The starting design is a 121-residue nanobody (VHH) set against a YchJ-like middle NTF2-like domain-containing protein from Chlamydiota, possibly just one domain of that protein. All structures and effects here are computed predictions, and none has been checked by experiment.

Target: MKCLCHSGLPHSECCGPYHARKILPESALQLMRSRYSAYAYKHPEYIIATTHPENPFFSKDSAAWTESILQFCKKTEFRGLKILEFVEGDQEAFVTFLAHIFQNGKDVSFQETSRFIKVGDRWLYHSMQ

Starting nanobody: QVQLVESGGGLVQAGGSLRLSCAASGFTFSLYNVHWYRQAPGKEREWVAAIISIDNITHYADSVKGRFTISRDNAKNTVYLQMNSLKPEDTAVYYCNVVRVSAAMGRDEYWGQGTQVTVSA

Predicted starting complex, target first:
Amino acid sequence: MKCLCHSGLPHSECCGPYHARKILPESALQLMRSRYSAYAYKHPEYIIATTHPENPFFSKDSAAWTESILQFCKKTEFRGLKILEFVEGDQEAFVTFLAHIFQNGKDVSFQETSRFIKVGDRWLYHSMQ
Amino acid sequence: QVQLVESGGGLVQAGGSLRLSCAASGFTFSLYNVHWYRQAPGKEREWVAAIISIDNITHYADSVKGRFTISRDNAKNTVYLQMNSLKPEDTAVYYCNVVRVSAAMGRDEYWGQGTQVTVSA
């Protein structure tokens, strides 16, 4: 089964191990792809676990945050992902990508440059640029 | 301050044409998808057309395909809806809607106040 991150690889050889928490993404790019597929596979726990506390949407109310993520996933069709640029330093990284998504039958595809920060051995999604 | 201002509505005879504009300020317009909706009295708001920030891909409702054309000018922060071969059933208030989704799944969305289009027989 092809991974819903649109890498073209089987899920078990792409994002599956990250979602199962068997291994950590080695790069912000792997993290970014795994977060996209986590939304598509409806894994809110992965999104919460990989979001930096300084992110504007970070919430200590994990039950409410979980429900919010699930509602977003439910109304969204995840149709594609294309990586445009990746710049990685030791503690900070930037991924520019195109996400092809529809919500309630309407095209709401977007481009974002996402900032990631490394905390210990873990890359976390920090914010959009 | 975010603003969306529609203009170009008016009264036109069936078969005629109008060009609507939606002028934007207060945000990075080129990053937002723009949708046109319309609402006739007593009816639910109906989606009409969209132009997507990625590669300016366009989408149209079946009821307007071939008659309406959406376009954007990012230098002027403006989207246009060219409406040709207008029919009385196109009579409605037309609304500009801009939307951007982010990787944290926030949805940033703004609506204009609308412009009236009236198509007489």

Numbering runs sequentially along each chain, not by an antibody scheme. The nanobody's CDR1, CDR2 and framework W47 meet the target's loop from K106 to S109, while CDR3 lies against a largely aromatic surface of helices and strands. Each mutant is made from the running best and compared with it.

The first mutant changes R to F at position 100 in CDR3, where the arginine rests on the target's M128. Computed binding falls sharply. The model cannot place the nanobody reliably, which suggests a rigid ring is a poor substitute for this long, charged side chain.

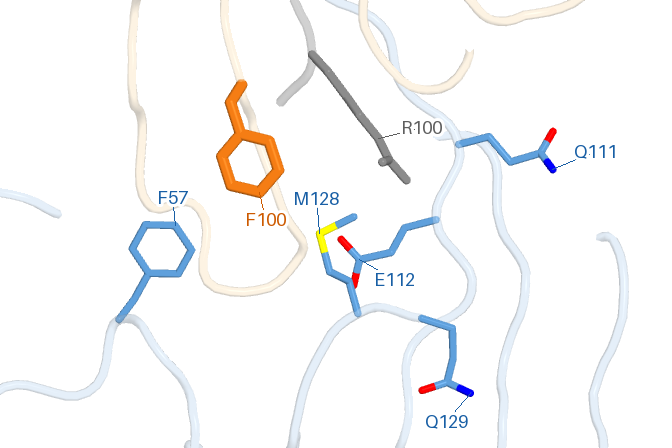
R to F at position 100 near the target's M128 and E112, with the old side chain gray, the new one orange and target residues blue. Only one of the repeated predictions is pictured each time, with dashes for its possible hydrogen bonds; only those that persist from model to model count as bonds in the text.

In CDR2, I to V at position 54 shortens a side chain touching the target's L98, S109 and F110. Predicted affinity holds steady. Valine reaches the same residues, so the extra carbon seems dispensable, and the running best stays.

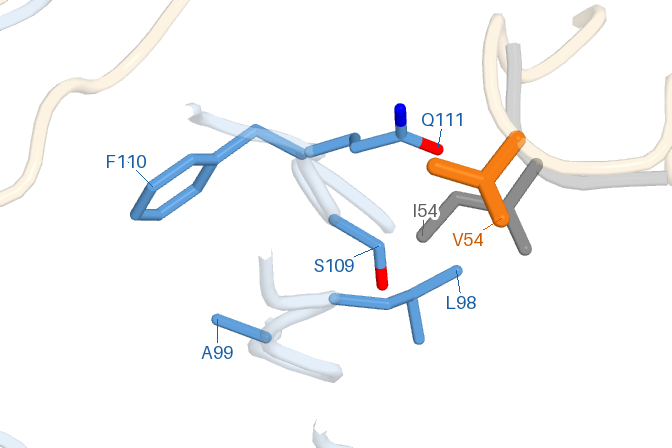
I to V at position 54, with the target's L98, S109 and F110.

N to Q at position 33 lengthens a CDR1 residue that hydrogen bonds to the target's S109 backbone. This mutant is much less likely to bind, by the model. No dependable pose emerges, perhaps because the longer amide overshoots its partner.

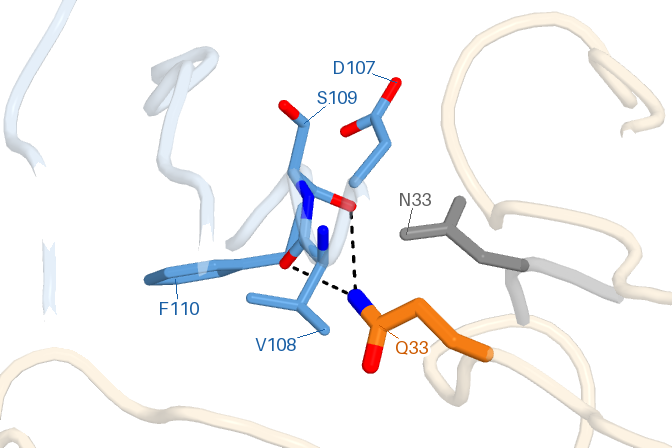
N to Q at position 33, beside the target's V108 and S109.

Nearby, H to L at position 35 replaces a histidine hydrogen bonded to the target's D107 backbone. The mutation is expected to reduce affinity. Leucine makes no lasting contact, probably because it has no polar group to offer the loop.

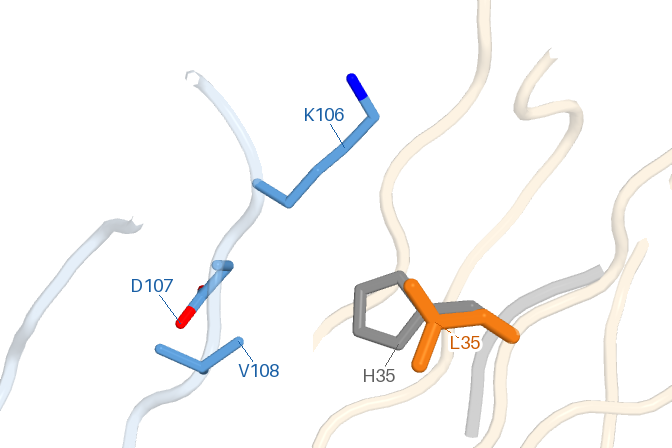
H to L at position 35, with the target's K106, D107 and V108.

N to H at position 33 puts a ring in place of the amide that bonds to the target's S109 backbone. Computed binding drops steeply, and the pose becomes uncertain. Histidine can form hydrogen bonds, but its bulk and geometry may not suit this spot.

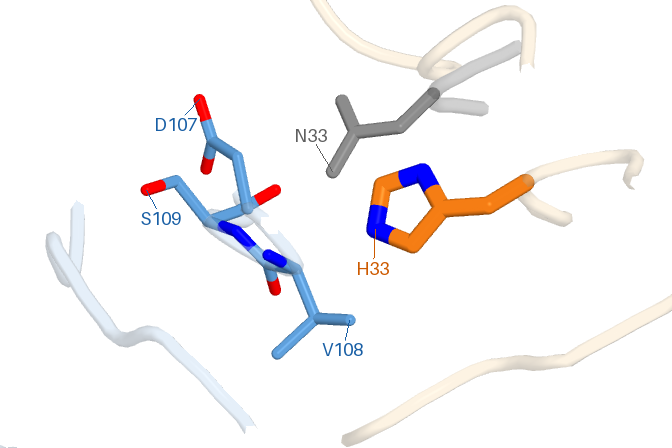
N to H at position 33, facing the target's D107, V108 and S109.

A to P at position 104 alters a CDR3 residue lying against the target's F57. A large loss of affinity is predicted. The model settles on no clear arrangement, possibly because proline restricts the loop's backbone.

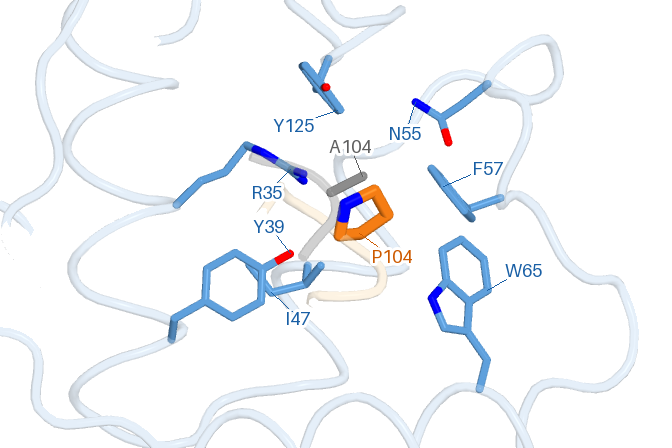
A to P at position 104, near the target's N55, F57 and Y125.

R to Q at position 100 swaps the arginine on the target's M128 for a neutral polar residue. Computed binding goes down. Glutamine still touches M128, so contacts do not explain the drop, though both substitutions here give up arginine's charge and reach.

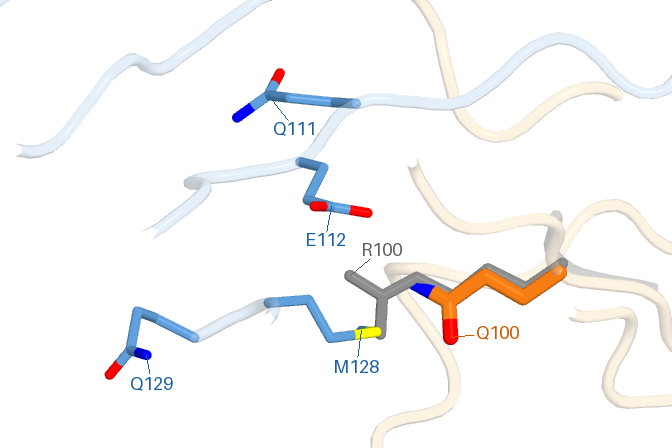
R to Q at position 100, with the target's E112 and M128.

N to K at position 33 exchanges the partner of the target's S109 backbone for a long, charged residue. By the model, binding becomes far less likely. Again there is no trustworthy pose, and since every replacement tried is larger than asparagine, space is probably tight.

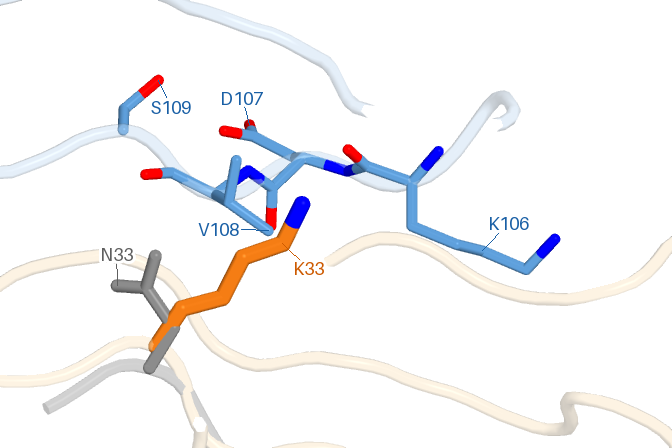
N to K at position 33, laid onto the earlier design's pose beside the target's K106 to S109.

R to P at position 107 removes a CDR3 arginine hydrogen bonded to the target's Q103. It is expected to reduce affinity severely. The complex is no longer modelled convincingly, which could reflect both the lost side chain and a constrained backbone.

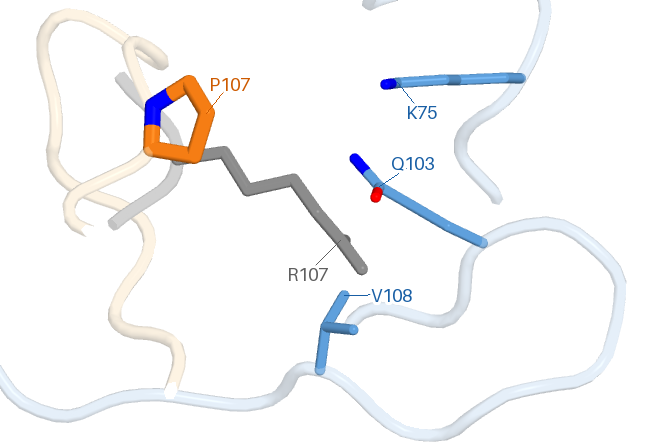
R to P at position 107, with the target's K75, Q103 and V108.

A to F at position 103 enlarges a CDR3 residue that touches the target's F97 and Y125 and bonds through its backbone to Y39 and E112. Computed binding rises greatly, and this mutant becomes the running best. The backbone bonds go, but the ring nestles among the target's Y36, Y39, F72, F78, F97 and F110, apparently filling an aromatic pocket that alanine left empty. The nanobody's M105 shifts from the target's Y39 and F72 to F57 and M128.

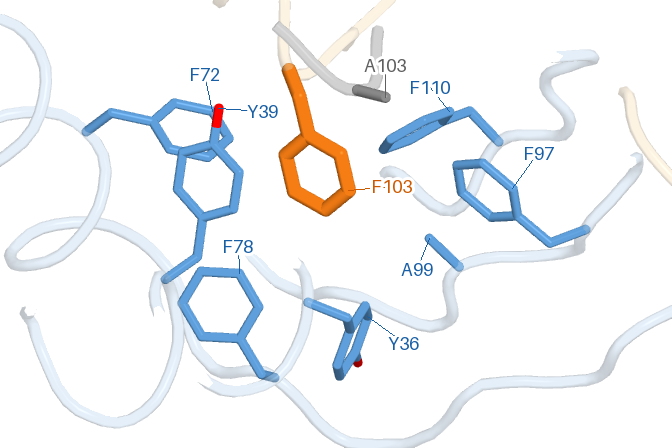
A to F at position 103, among the target's Y36, Y39, F72, F78, F97 and F110.

With F103 in the nanobody, R to T at position 107 shortens the residue bonded to the target's Q103. The model rates binding as less likely. Threonine keeps that bond, and the target's K106 trades the nanobody's W47 for H35, N97 and a salt bridge with E109. These contacts give no clear cause, but arginine's length or charge may matter.

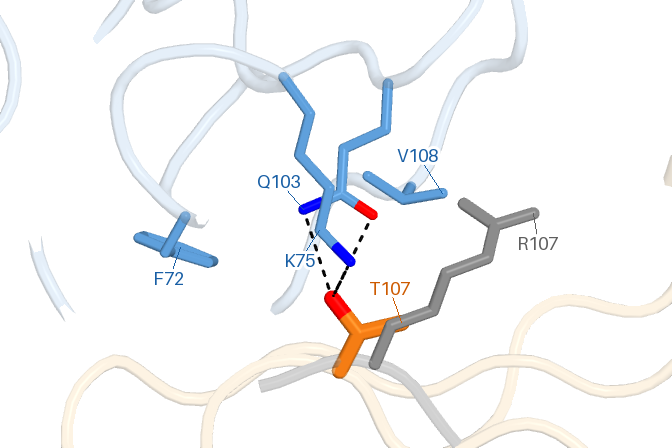
R to T at position 107, near the target's K75 and Q103.

I to T at position 52 makes a CDR2 residue lying on the target's D107 smaller and more polar. Predicted affinity declines. Threonine still touches D107, but the nanobody's H35 loses its backbone bond and I54 leaves the target's S109. Hydrophobic bulk may help seat this loop.

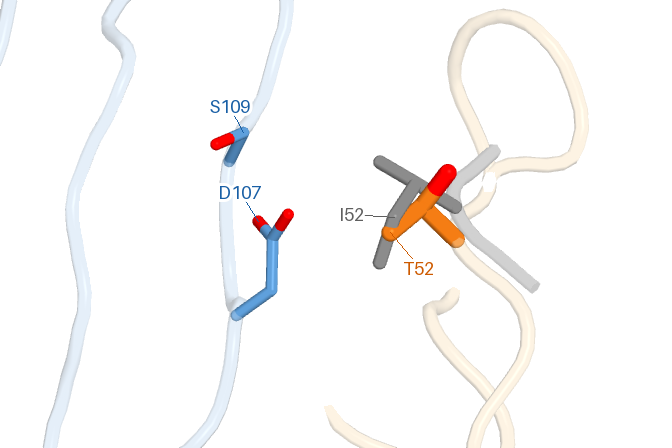
I to T at position 52, with the target's D107 and S109.

I to L at position 52 reshapes that same contact with the target's D107 without changing size. Computed binding is essentially unchanged, so isoleucine stays. Leucine also touches D107, and the nanobody's H35 bond disappears here too, making side-chain character the likelier explanation for the threonine result.

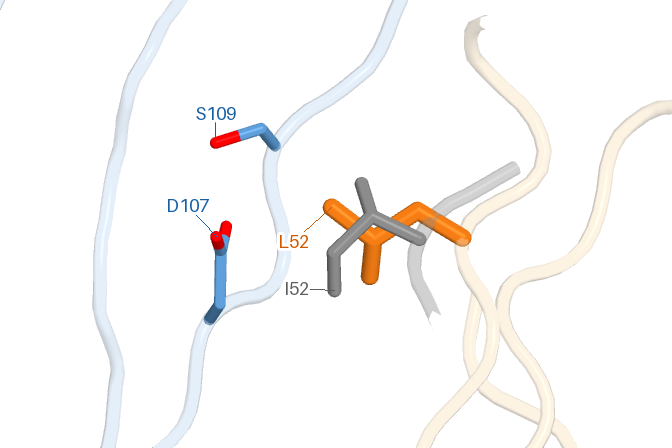
I to L at position 52, with the target's D107 and S109.

A to D at position 104 adds an acid beside the target's F57. The mutation is expected to enhance affinity and joins the running best. Aspartate keeps F57, reaches the target's Y125 and hydrogen bonds to N55, plausibly satisfying the pocket's polar rim. The nanobody's F103 also moves, from the target's F72 and F78 toward M32 and R35, and bonds to E112 through its backbone.

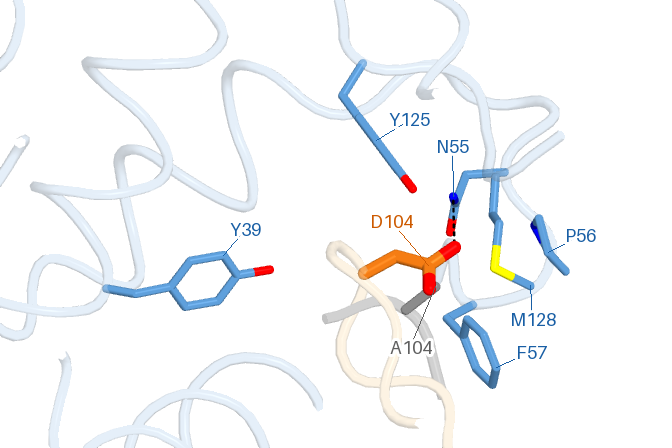
A to D at position 104, with the target's N55, F57 and Y125.

G to F at position 106 adds a ring where CDR3 only grazes the target's F57. The model finds binding about equally likely, and glycine is kept. The ring meets the target's S68, I69 and F72, and the nanobody's F103 returns toward F72 and F78, so contacts may be redistributed without net benefit.

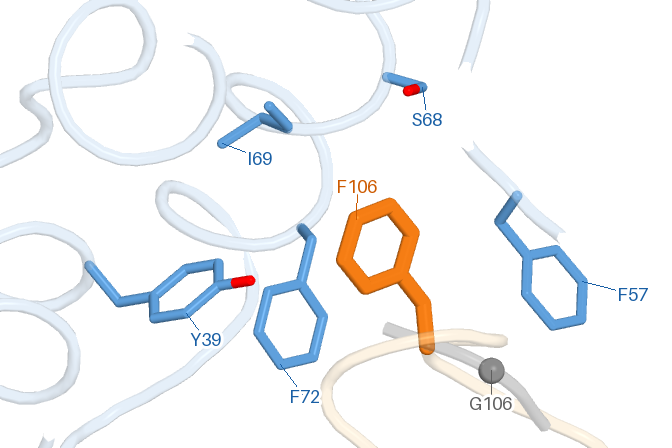
G to F at position 106, near the target's S68, I69 and F72.

M to F at position 105 replaces a methionine that, in the running best, lies on the target's Y39, S68, I69 and F72. Computed binding goes up, and the mutation is carried forward. The ring sits against the target's F57 and M128 instead. The nanobody's F103 regains the target's F72 and F78, and its S102 bonds to E112, suggesting that the loop as a whole fits better.

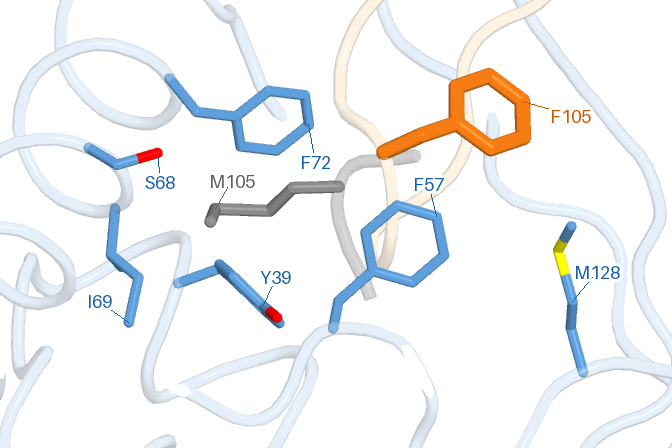
M to F at position 105, with the target's Y39, F57, F72 and M128.

D to G at position 104 removes a side chain now touching the target's F57 and hydrogen bonded to N55 and Y125. Affinity is expected to fall. Glycine only skims F57 and Y125, which supports a role for aspartate's hydrogen bonds, though added flexibility may also contribute.

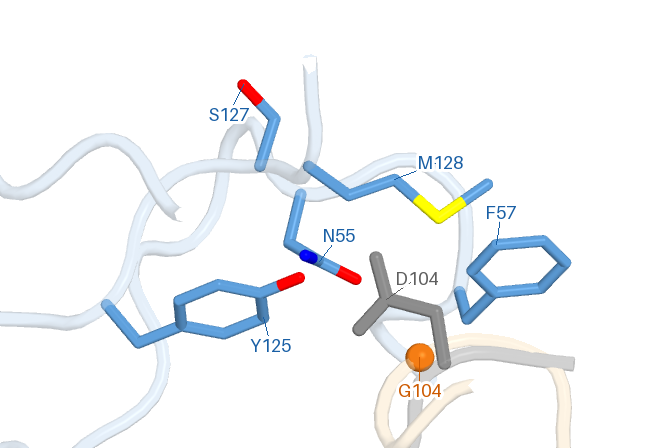
D to G at position 104, with the target's N55, F57 and Y125.

The best design overall carries A to F at position 103, A to D at position 104 and M to F at position 105. Its modelled interface is confident, and it is predicted to be far more likely to bind than the start.

Final nanobody: QVQLVESGGGLVQAGGSLRLSCAASGFTFSLYNVHWYRQAPGKEREWVAAIISIDNITHYADSVKGRFTISRDNAKNTVYLQMNSLKPEDTAVYYCNVVRVSFDFGRDEYWGQGTQVTVSA

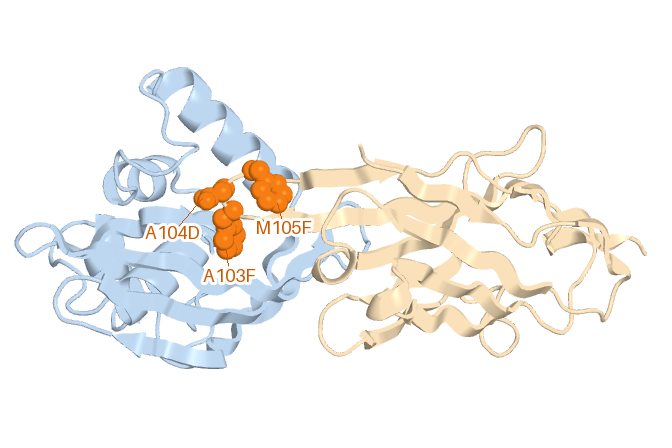
The final complex, with the target pale blue, the nanobody pale orange and the changed side chains as orange spheres.

The predictions favor a binder that fills the target's aromatic pocket around Y36, Y39, F97 and F110 with phenylalanine at position 103. Beside it, they favor aspartate at 104 for the target's N55 and Y125, and phenylalanine at 105 for F57 and M128. Along the target's K106 to S109 loop, they favor the binder's compact N33, polar H35 and a hydrophobic isoleucine or leucine at 52, with isoleucine or valine at 54. The binder's arginines at 100 and 107 are best kept, while its W47, H59 and V101 make contacts but are untested. The changes to avoid, by the model, are larger residues at 33, leucine at 35, threonine at 52, glycine at 104 and proline at 104 or 107.